# Nanobody mutations against a VRR-NUC domain-containing protein from Nocardiopsis

Target sequence: MTIADRAAPATETGTIENEIEAYLLESCRAVGFLCWKFTSPGRAGVPDRVVIAPQATVFVEVKRPGGRLRPLQEAVKAKMLRAGAAVYVVDSRSAVDALIAELAAD

Starting nanobody, numbered sequentially along the chain: QVQLQESGGGLVQAGGSLRLSCAASGRTEGLKRMGWFRQAPGKEREFVAAVIWERGKTYNADSVKGRFTISRDNAKNTVSLQMNSLKPEDTAVYYCAAREFGTSFGTSDVYWGQGTQVTVSS

Predicted starting complex, target first:
Amino acid sequence: MTIADRAAPATETGTIENEIEAYLLESCRAVGFLCWKFTSPGRAGVPDRVVIAPQATVFVEVKRPGGRLRPLQEAVKAKMLRAGAAVYVVDSRSAVDALIAELAAD
Amino acid sequence: QVQLQESGGGLVQAGGSLRLSCAASGRTEGLKRMGWFRQAPGKEREFVAAVIWERGKTYNADSVKGRFTISRDNAKNTVSLQMNSLKPEDTAVYYCAAREFGTSFGTSDVYWGQGTQVTVSS
């Protein structure tokens, strides 16, 4: 059996999620929004990205198609929402298109 | 807890118009975004248009900008999609979607209608 047979499932899942994140980055760049990696040292489960647009700054978590937030990510999202932040979850190119259109609206 | 019902789909010739309607019922007080997605056979569901409920602002996908207009009726928890200058590539099942605070469309946190067929013939 080939080397490819040993690694395929995990690699394919990560590649799909990475493609959606790349599309988010490209879509933001095309309209002049910043899309920076977001981290909070010492706190796991924060959203992957912060998107900065003229009318709003929002947090964005990227998931593979049909992907659900893990319990820690849900808890962090809920905490951020209670504090007044906007937290978006995108799991498809269509979800990204909807987000960009919303942020571009005046 | 929230149910969405679409209406107004049908068959229309290219260049024609249709108006879709979606009514929300149940525990609707928390809904903050409502809109439309569509899915053609063998393709992924794609965003069409939505309303930011609290401000009444609307936004559209680039592919339908200038042709489709979304509007809301506050009194009836209803959004409508006026579709003008229809093209064969607009043929799809159109789904109403609604979402609570702090999120965009695209995951399990979205309420979906059952869909209404729109067919545009040449």
């Amino acid at each position: 059996m080939t080397i490819a047979d040993r690694a395929a499932p995990a690699t394919e899942t990560g590649t799909i999620e990475n493609e959606i994140e790349a599309y988010l980055l490209e879509s933001c760049r095309a309209v002049g929004f910043l899309c920076w990696k977001f981290t909070s040292p010492g706190r796991a489960g924060v959203p992957d990205r912060v998107v900065i647009a003229p009318q709003a700054t929002v947090f964005v978590e990227v998931k593979r198609p049909g992907g659900r937030l893990r319990p820690l990510q849900e808890a962090v999202k809920a905490k951020m929402l209670r504090a007044g932040a906007a937290v978006y979850v995108v799991d498809s190119r269509s979800a990204v298109d909807a987000l960009i259109a919303e942020l571009a609206a005046d | 807890q929230v149910q969405l019902q679409e209406s107004g789909g049908g068959l229309v010739q290219a260049g024609g118009s249709l108006r879709l309607s979606c009514a929300a019922s149940g525990r609707t007080e928390g809904l903050k975004r409502m809109g439309w997605f569509r899915q053609a056979p063998g393709k992924e569901r794609e965003f069409v248009a939505a309303v930011i409920w609290e401000r009444g602002k609307t936004y559209n996908a680039d592919s339908v900008k200038g042709r489709f207009t979304i509007s809301r009726d506050n009194a009836k928890n209803t959004v409508s999609l006026q579709m003008n200058s229809l093209k064969p590539e607009d043929t799809a099942v159109y789904y109403c979607a609604a979402r609570e605070f702090g999120t965009s469309f695209g995951t399990s946190d979205v309420y979906w209608g059952q869909g209404t067929q729109v067919t545009v013939s040449s």

All structures and outcomes described here were predicted by computation, and none was measured.

## Trial 1: G102P and T103A

The CDR3 mutations G102P and T103A left the design about level with the starting nanobody, which remained the baseline. Binder G102 had formed a backbone-to-backbone hydrogen bond with target V87, whereas proline, which has no amide hydrogen to donate, only grazed target Y88. Alanine at 103 kept threonine's light contact with target V87 and Y88 but not K77. The hydrogen bond was apparently dispensable in this combination.

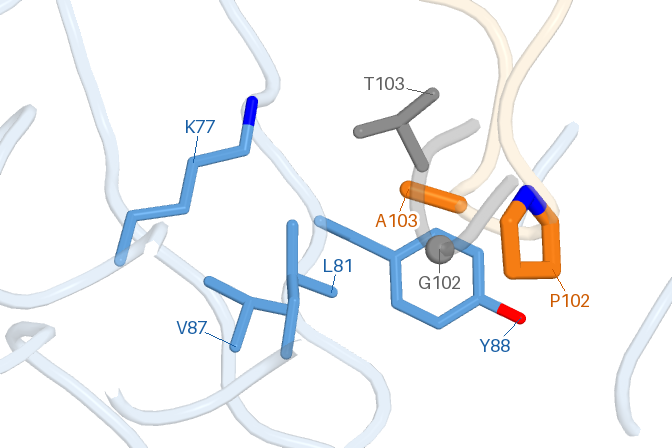
G102P and T103A near target K77, V87 and Y88, with old side chains gray, new ones orange and target residues blue. Here and below, any dashes link polar atoms that lie close in one sampled model; the text follows the consensus of the predictions, so the two can differ.

## Trial 2: R33K and T107I

With R33K in CDR1 and T107I in CDR3, the design was far inferior by the score. Binder R33 had packed against target E102 and formed a salt bridge with it, while binder T107 had only brushed target D91. The variant could not be placed reliably on the target. Lysine preserves the positive charge, and the earlier contacts did not explain so large a drop.

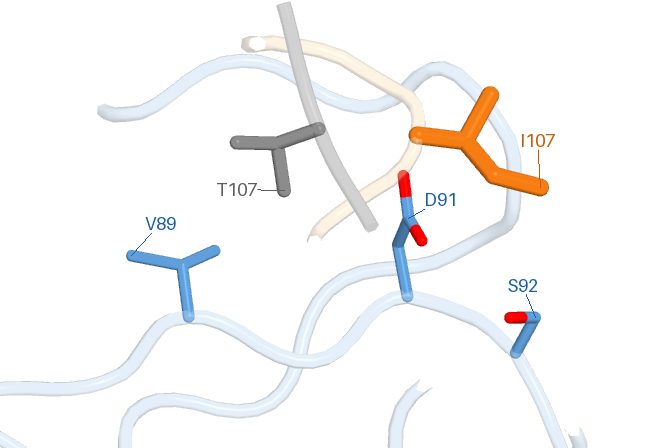
T107I beside target V89, D91 and S92.

## Trial 3: Y59M and G106P

Combining Y59M in CDR2 with G106P in CDR3 also gave a far inferior score. Binder Y59 had lain against target helix residues A101, E102 and A105, with a hydrogen bond to E102, and binder G106 had grazed target D91. No dependable binding arrangement emerged. Methionine lacks tyrosine's ring and hydroxyl, and proline restricts a backbone that glycine leaves flexible, so either could have been responsible.

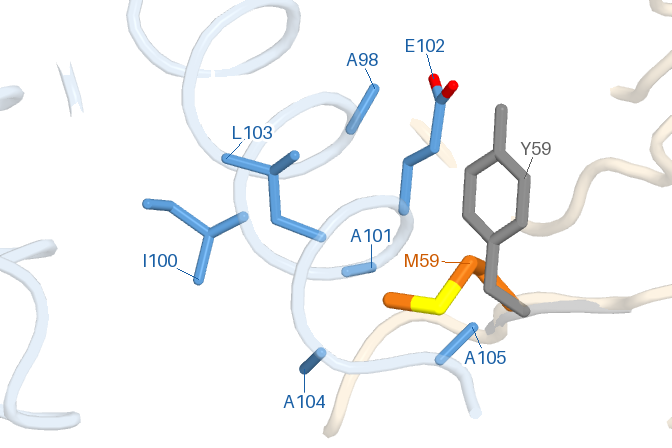
Y59M overlaid on the earlier pose, near target A101, E102 and A105.

## Trial 4: R33K and I52K

R33K together with I52K in CDR2 was superior by the score and became the baseline. Binder K33 kept the salt bridge to target E102, though not arginine's packing. Binder I52 had scarcely reached E102, but K52 packed against it and formed salt bridges with both E102 and target D106. Elsewhere, binder T103 gained packing on target Y88, and binder K57 lost its packing on D106.

A second positive charge plausibly suited this acidic patch better than a hydrocarbon did, although I52K was not tested alone. R33K, also present in trial 2, was evidently not harmful in every setting.

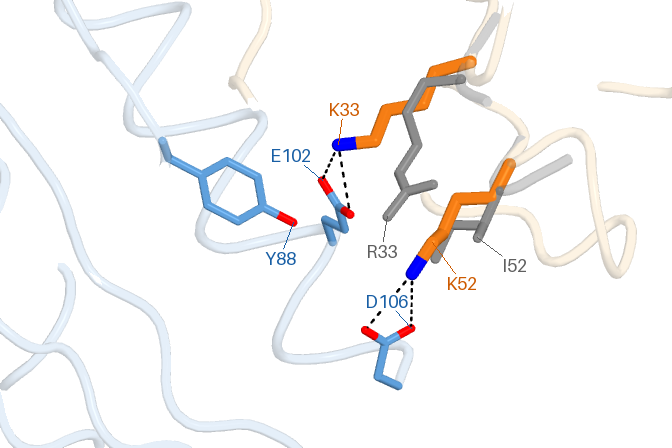
R33K and I52K with target Y88, E102 and D106.

## Trial 5: G106S and T107I

The adjacent CDR3 mutations G106S and T107I produced a design far inferior to the new baseline. Binder G106 had lightly touched target D91 and A95, and binder T107 had packed on target V89. The variant's position was too uncertain to assign contacts. Both mutations add bulk, and serine narrows the backbone conformations open to glycine, but their effects could not be separated.

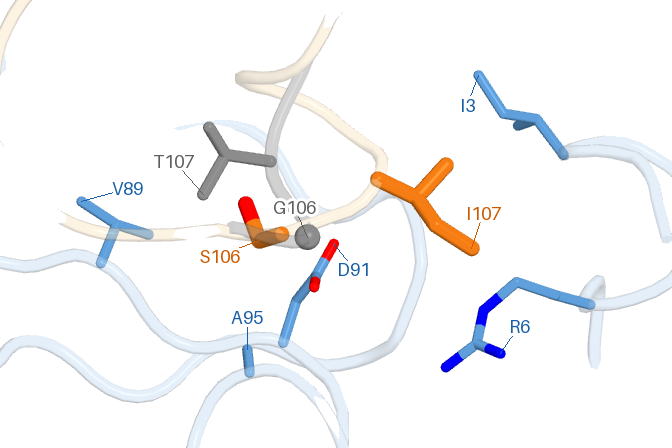
G106S and T107I near target V89, D91 and A95.

## Trial 6: G102S and S104Q

By the score, G102S with S104Q was far inferior. Binder G102 had made only slight contact with target V87 and Y88, while binder S104 had packed on Y88 and hydrogen-bonded to the backbone of target A95. No reliable complex was predicted. Glutamine's longer side chain may not have fitted where serine lay, though a contribution from G102S remained possible.

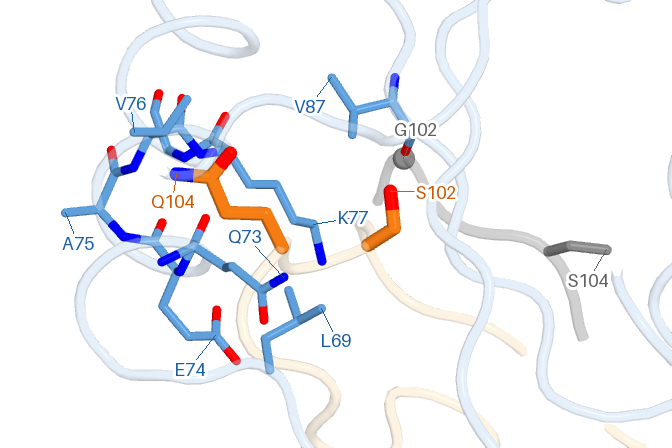
G102S and S104Q overlaid on the earlier pose, near target E74, K77 and V87.

## Trial 7: Y59F and F105N

Y59F, paired with F105N in CDR3, likewise scored as far inferior. Binder Y59 had packed against target A101 and E102, and binder F105 had skimmed target A95 and A98. The variant found no convincing placement. Phenylalanine kept the ring at 59 but removed its hydroxyl, while asparagine put a polar amide where a hydrophobic ring had faced two alanines. Either loss might have mattered.

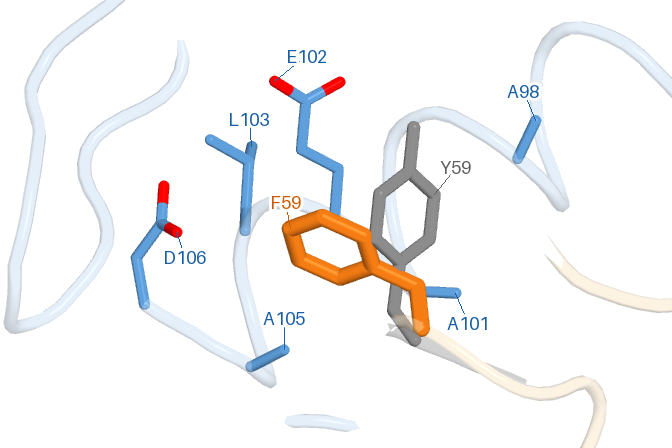
Y59F overlaid on the earlier pose, near target A98, A101 and E102.

## Trial 8: K52H and S104A

A far inferior score followed K52H and S104A. Binder K52 had formed salt bridges with target E102 and D106, and binder S104 had contacted target Y88 and the A95 backbone. The new contacts could not be established. Histidine is shorter than lysine and mostly uncharged at neutral pH, and alanine lacks serine's hydroxyl, so two polar attachments may have weakened together.

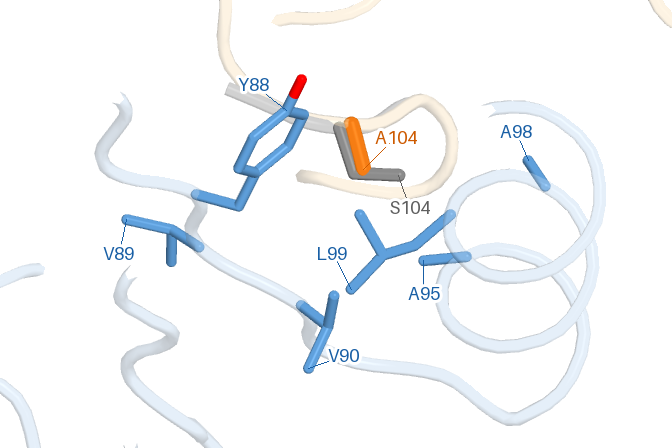
S104A among target Y88, V89, A95 and A98.

## Trial 9: K57V and G102W

The design carrying K57V in CDR2 and G102W was inferior by the score. Binder V57 packed on target A105, which lysine had only grazed along with D106. Binder W102, despite its size, merely brushed target L81 and V87.

The nanobody also shifted. Its framework residue F47 gained a backbone hydrogen bond to target S94 but lost packing on target D97 and A101, and binder F37 lost packing on S94. These losses probably outweighed the gains.

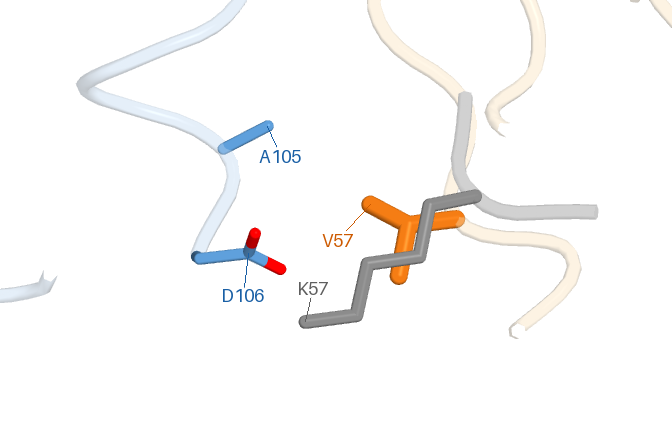
K57V beside target A105 and D106.

## Trial 10: T103G and V110A

Shortening two CDR3 side chains through T103G and V110A gave a superior score, and both were carried into the baseline. Binder T103 had packed on target Y88, whereas glycine only grazed V87 and Y88. Binder position 110 had no persistent target contact before or after.

The gains lay elsewhere in the loop. Binder T107 exchanged packing on target V89 for a backbone hydrogen bond to target D91, and binder S108 hydrogen-bonded to the backbone of target G67. The smaller residues may have let CDR3 settle differently, though neither could be credited alone.

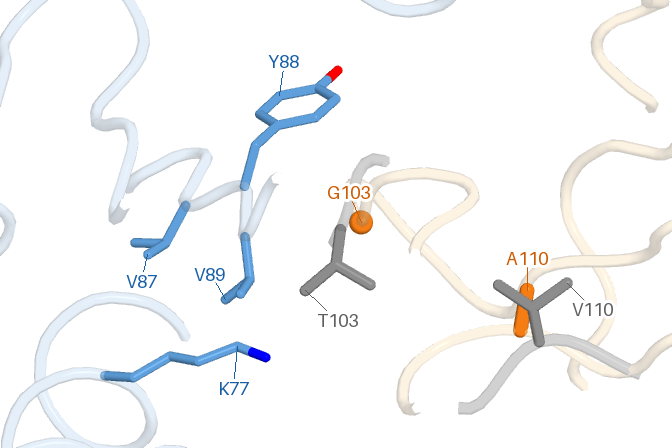
T103G and V110A with target K77, V87, Y88 and V89.

## Trial 11: Y59K and S104D

Y59K and S104D made the design far inferior by the score. Binder Y59 had packed on target A101 and E102 and hydrogen-bonded to E102, while binder S104 had rested against target Y88. The variant had no trustworthy placement. Lysine could in principle pair with E102 but offers no flat packing surface, and aspartate may have been costly to bury beside Y88.

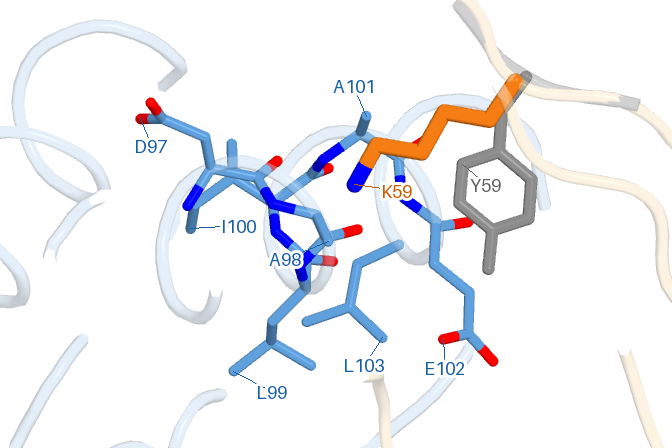
Y59K overlaid on the earlier pose, near target A98, A101 and E102.

## Trial 12: T107K and D109M

The CDR3 pair T107K and D109M was also far inferior by the score. Binder T107 had made a backbone hydrogen bond to target D91, and binder D109 had lightly contacted target K77 and V89. The predicted complex was too uncertain to interpret. Together the mutations made the loop more positive near target K77, which may have offset any attraction between the new lysine and D91.

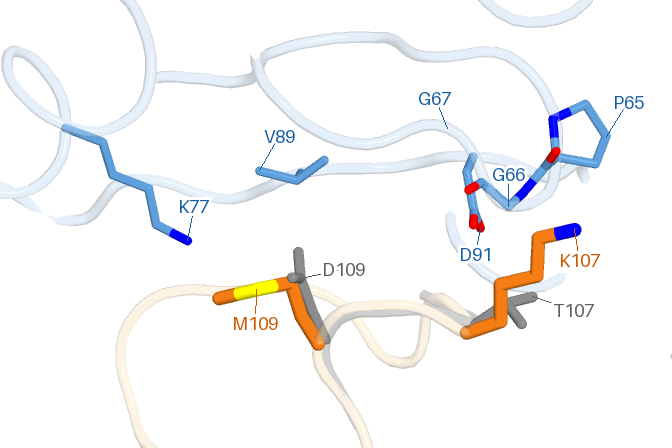
T107K and D109M overlaid on the earlier pose, near target K77, V89 and D91.

## Trial 13: K57H and G102F

Introducing K57H with G102F gave an inferior score. Binder K57 had packed on target A105 and hydrogen-bonded to its backbone, but histidine held no lasting contact. Binder F102 only skimmed target L81 and V87, much as tryptophan had. The salt bridge from binder K52 to target D106 disappeared, as did the hydrogen bond from binder S108 to target G67. The ring at 102 thus seemed to offer little in return for the lost polar contacts.

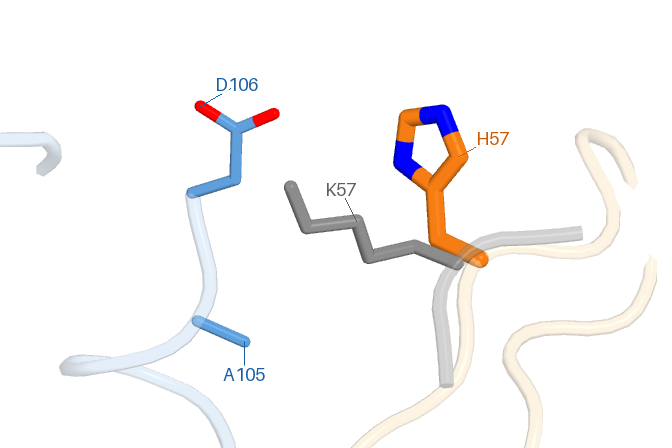
K57H beside target A105 and D106.

## Trial 14: T58S and F105K

T58S in CDR2 and F105K yielded a far inferior design by the score. Binder T58 had just reached target A105, and binder F105 had lightly touched target A95 and A98. The variant could not be positioned with confidence. Exchanging a hydrophobic ring for a charge beside these alanines seemed the likelier cause, consistent with trial 7, although T58S could not be excluded.

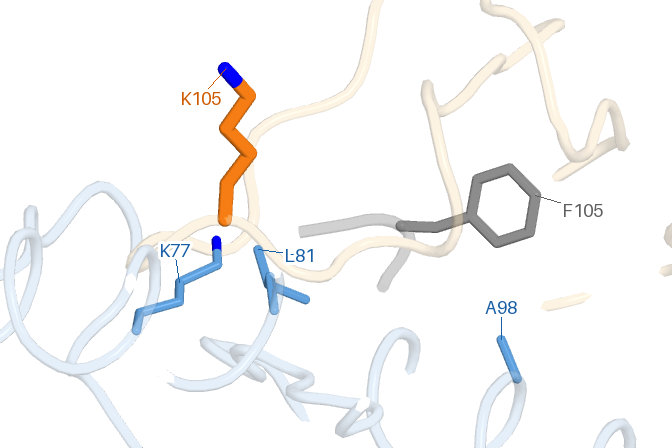
F105K overlaid on the earlier pose, with target K77, L81 and A98.

## Trial 15: S104R and D109G

With S104R and D109G, the score was again far inferior. The nanobody adopted a different orientation, in which binder R104 packed on target A56 and D106 rather than Y88. Binder G109 lost aspartate's slight contacts with target K77 and V89. Arginine may have been too large for serine's site, but the removal of the negative charge at 109 could also have contributed.

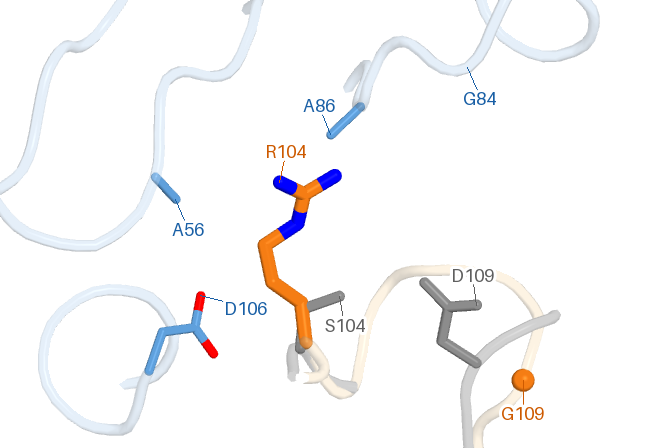
S104R and D109G with the old binder overlaid on the new pose, near target A56 and D106.

## Trial 16: R99V and T107I

R99V in CDR3, combined with T107I, was superior by the score and became the baseline. Binder R99 had placed its positive charge close to target K77, and valine, which made no sustained contact, presumably relieved that repulsion. Binder I107 kept the backbone hydrogen bond to target D91 and added packing on D91 and S92.

Binder G102 and S108 gained backbone hydrogen bonds to target K77 and D91, respectively, and binder F105 now packed on target A98. The hydrogen bonds from binder K57 to target A105 and from binder S108 to target G67 were lost. T107I had appeared in two far inferior designs, so its effect probably depended on the accompanying residues.

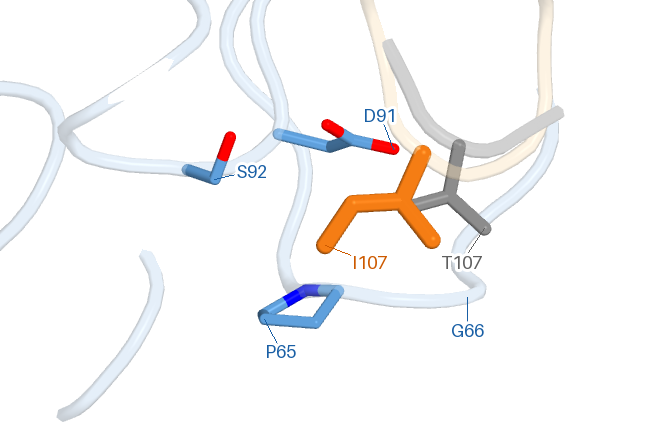
T107I beside target P65, G66, D91 and S92.

## The resulting design

The best design overall came from trial 16 and carried R33K, I52K, R99V, T103G, T107I and V110A. It was far superior to the start by the score, and its interface was predicted with confidence.

Final sequence: QVQLQESGGGLVQAGGSLRLSCAASGRTEGLKKMGWFRQAPGKEREFVAAVKWERGKTYNADSVKGRFTISRDNAKNTVSLQMNSLKPEDTAVYYCAAVEFGGSFGISDAYWGQGTQVTVSS

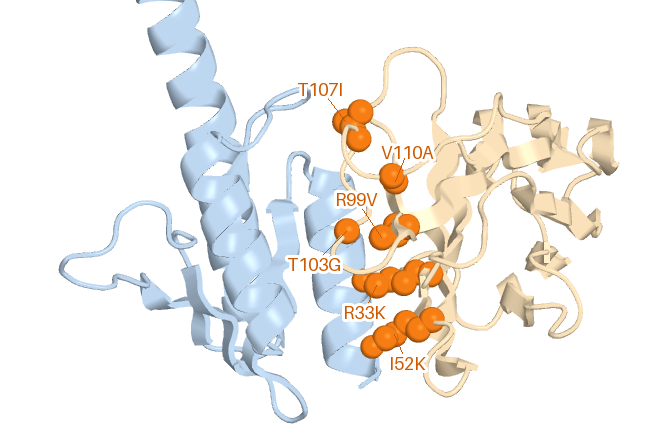
The whole final complex, with the target pale blue, the binder pale orange and side chains differing from the start as orange spheres.

## What the predictions favor against this target

The predictions favor positive side chains at binder positions 33 and 52, both paired with target E102. They also favor aromatic packing along the same target helix: binder F37 on S94, F47 on D97, A98 and A101, Y59 on A101 and E102, and F105 on A98.

In CDR3, the modelled interface relies on small residues and backbone hydrogen bonds, linking binder G102 to target K77, binder S104 to the backbone of target V89, and binder I107 and S108 to target D91. Isoleucine at 107 adds packing, but was favored only alongside neutral V99, with G103 and A110 already present.

The predictions discourage positive charge near target K77, large rings at binder 102 and polar residues at binder 105. Every design that replaced binder K57, Y59, S104, G106 or D109 was also inferior, although the mutations always came in pairs, so none of these residues was shown to be essential on its own.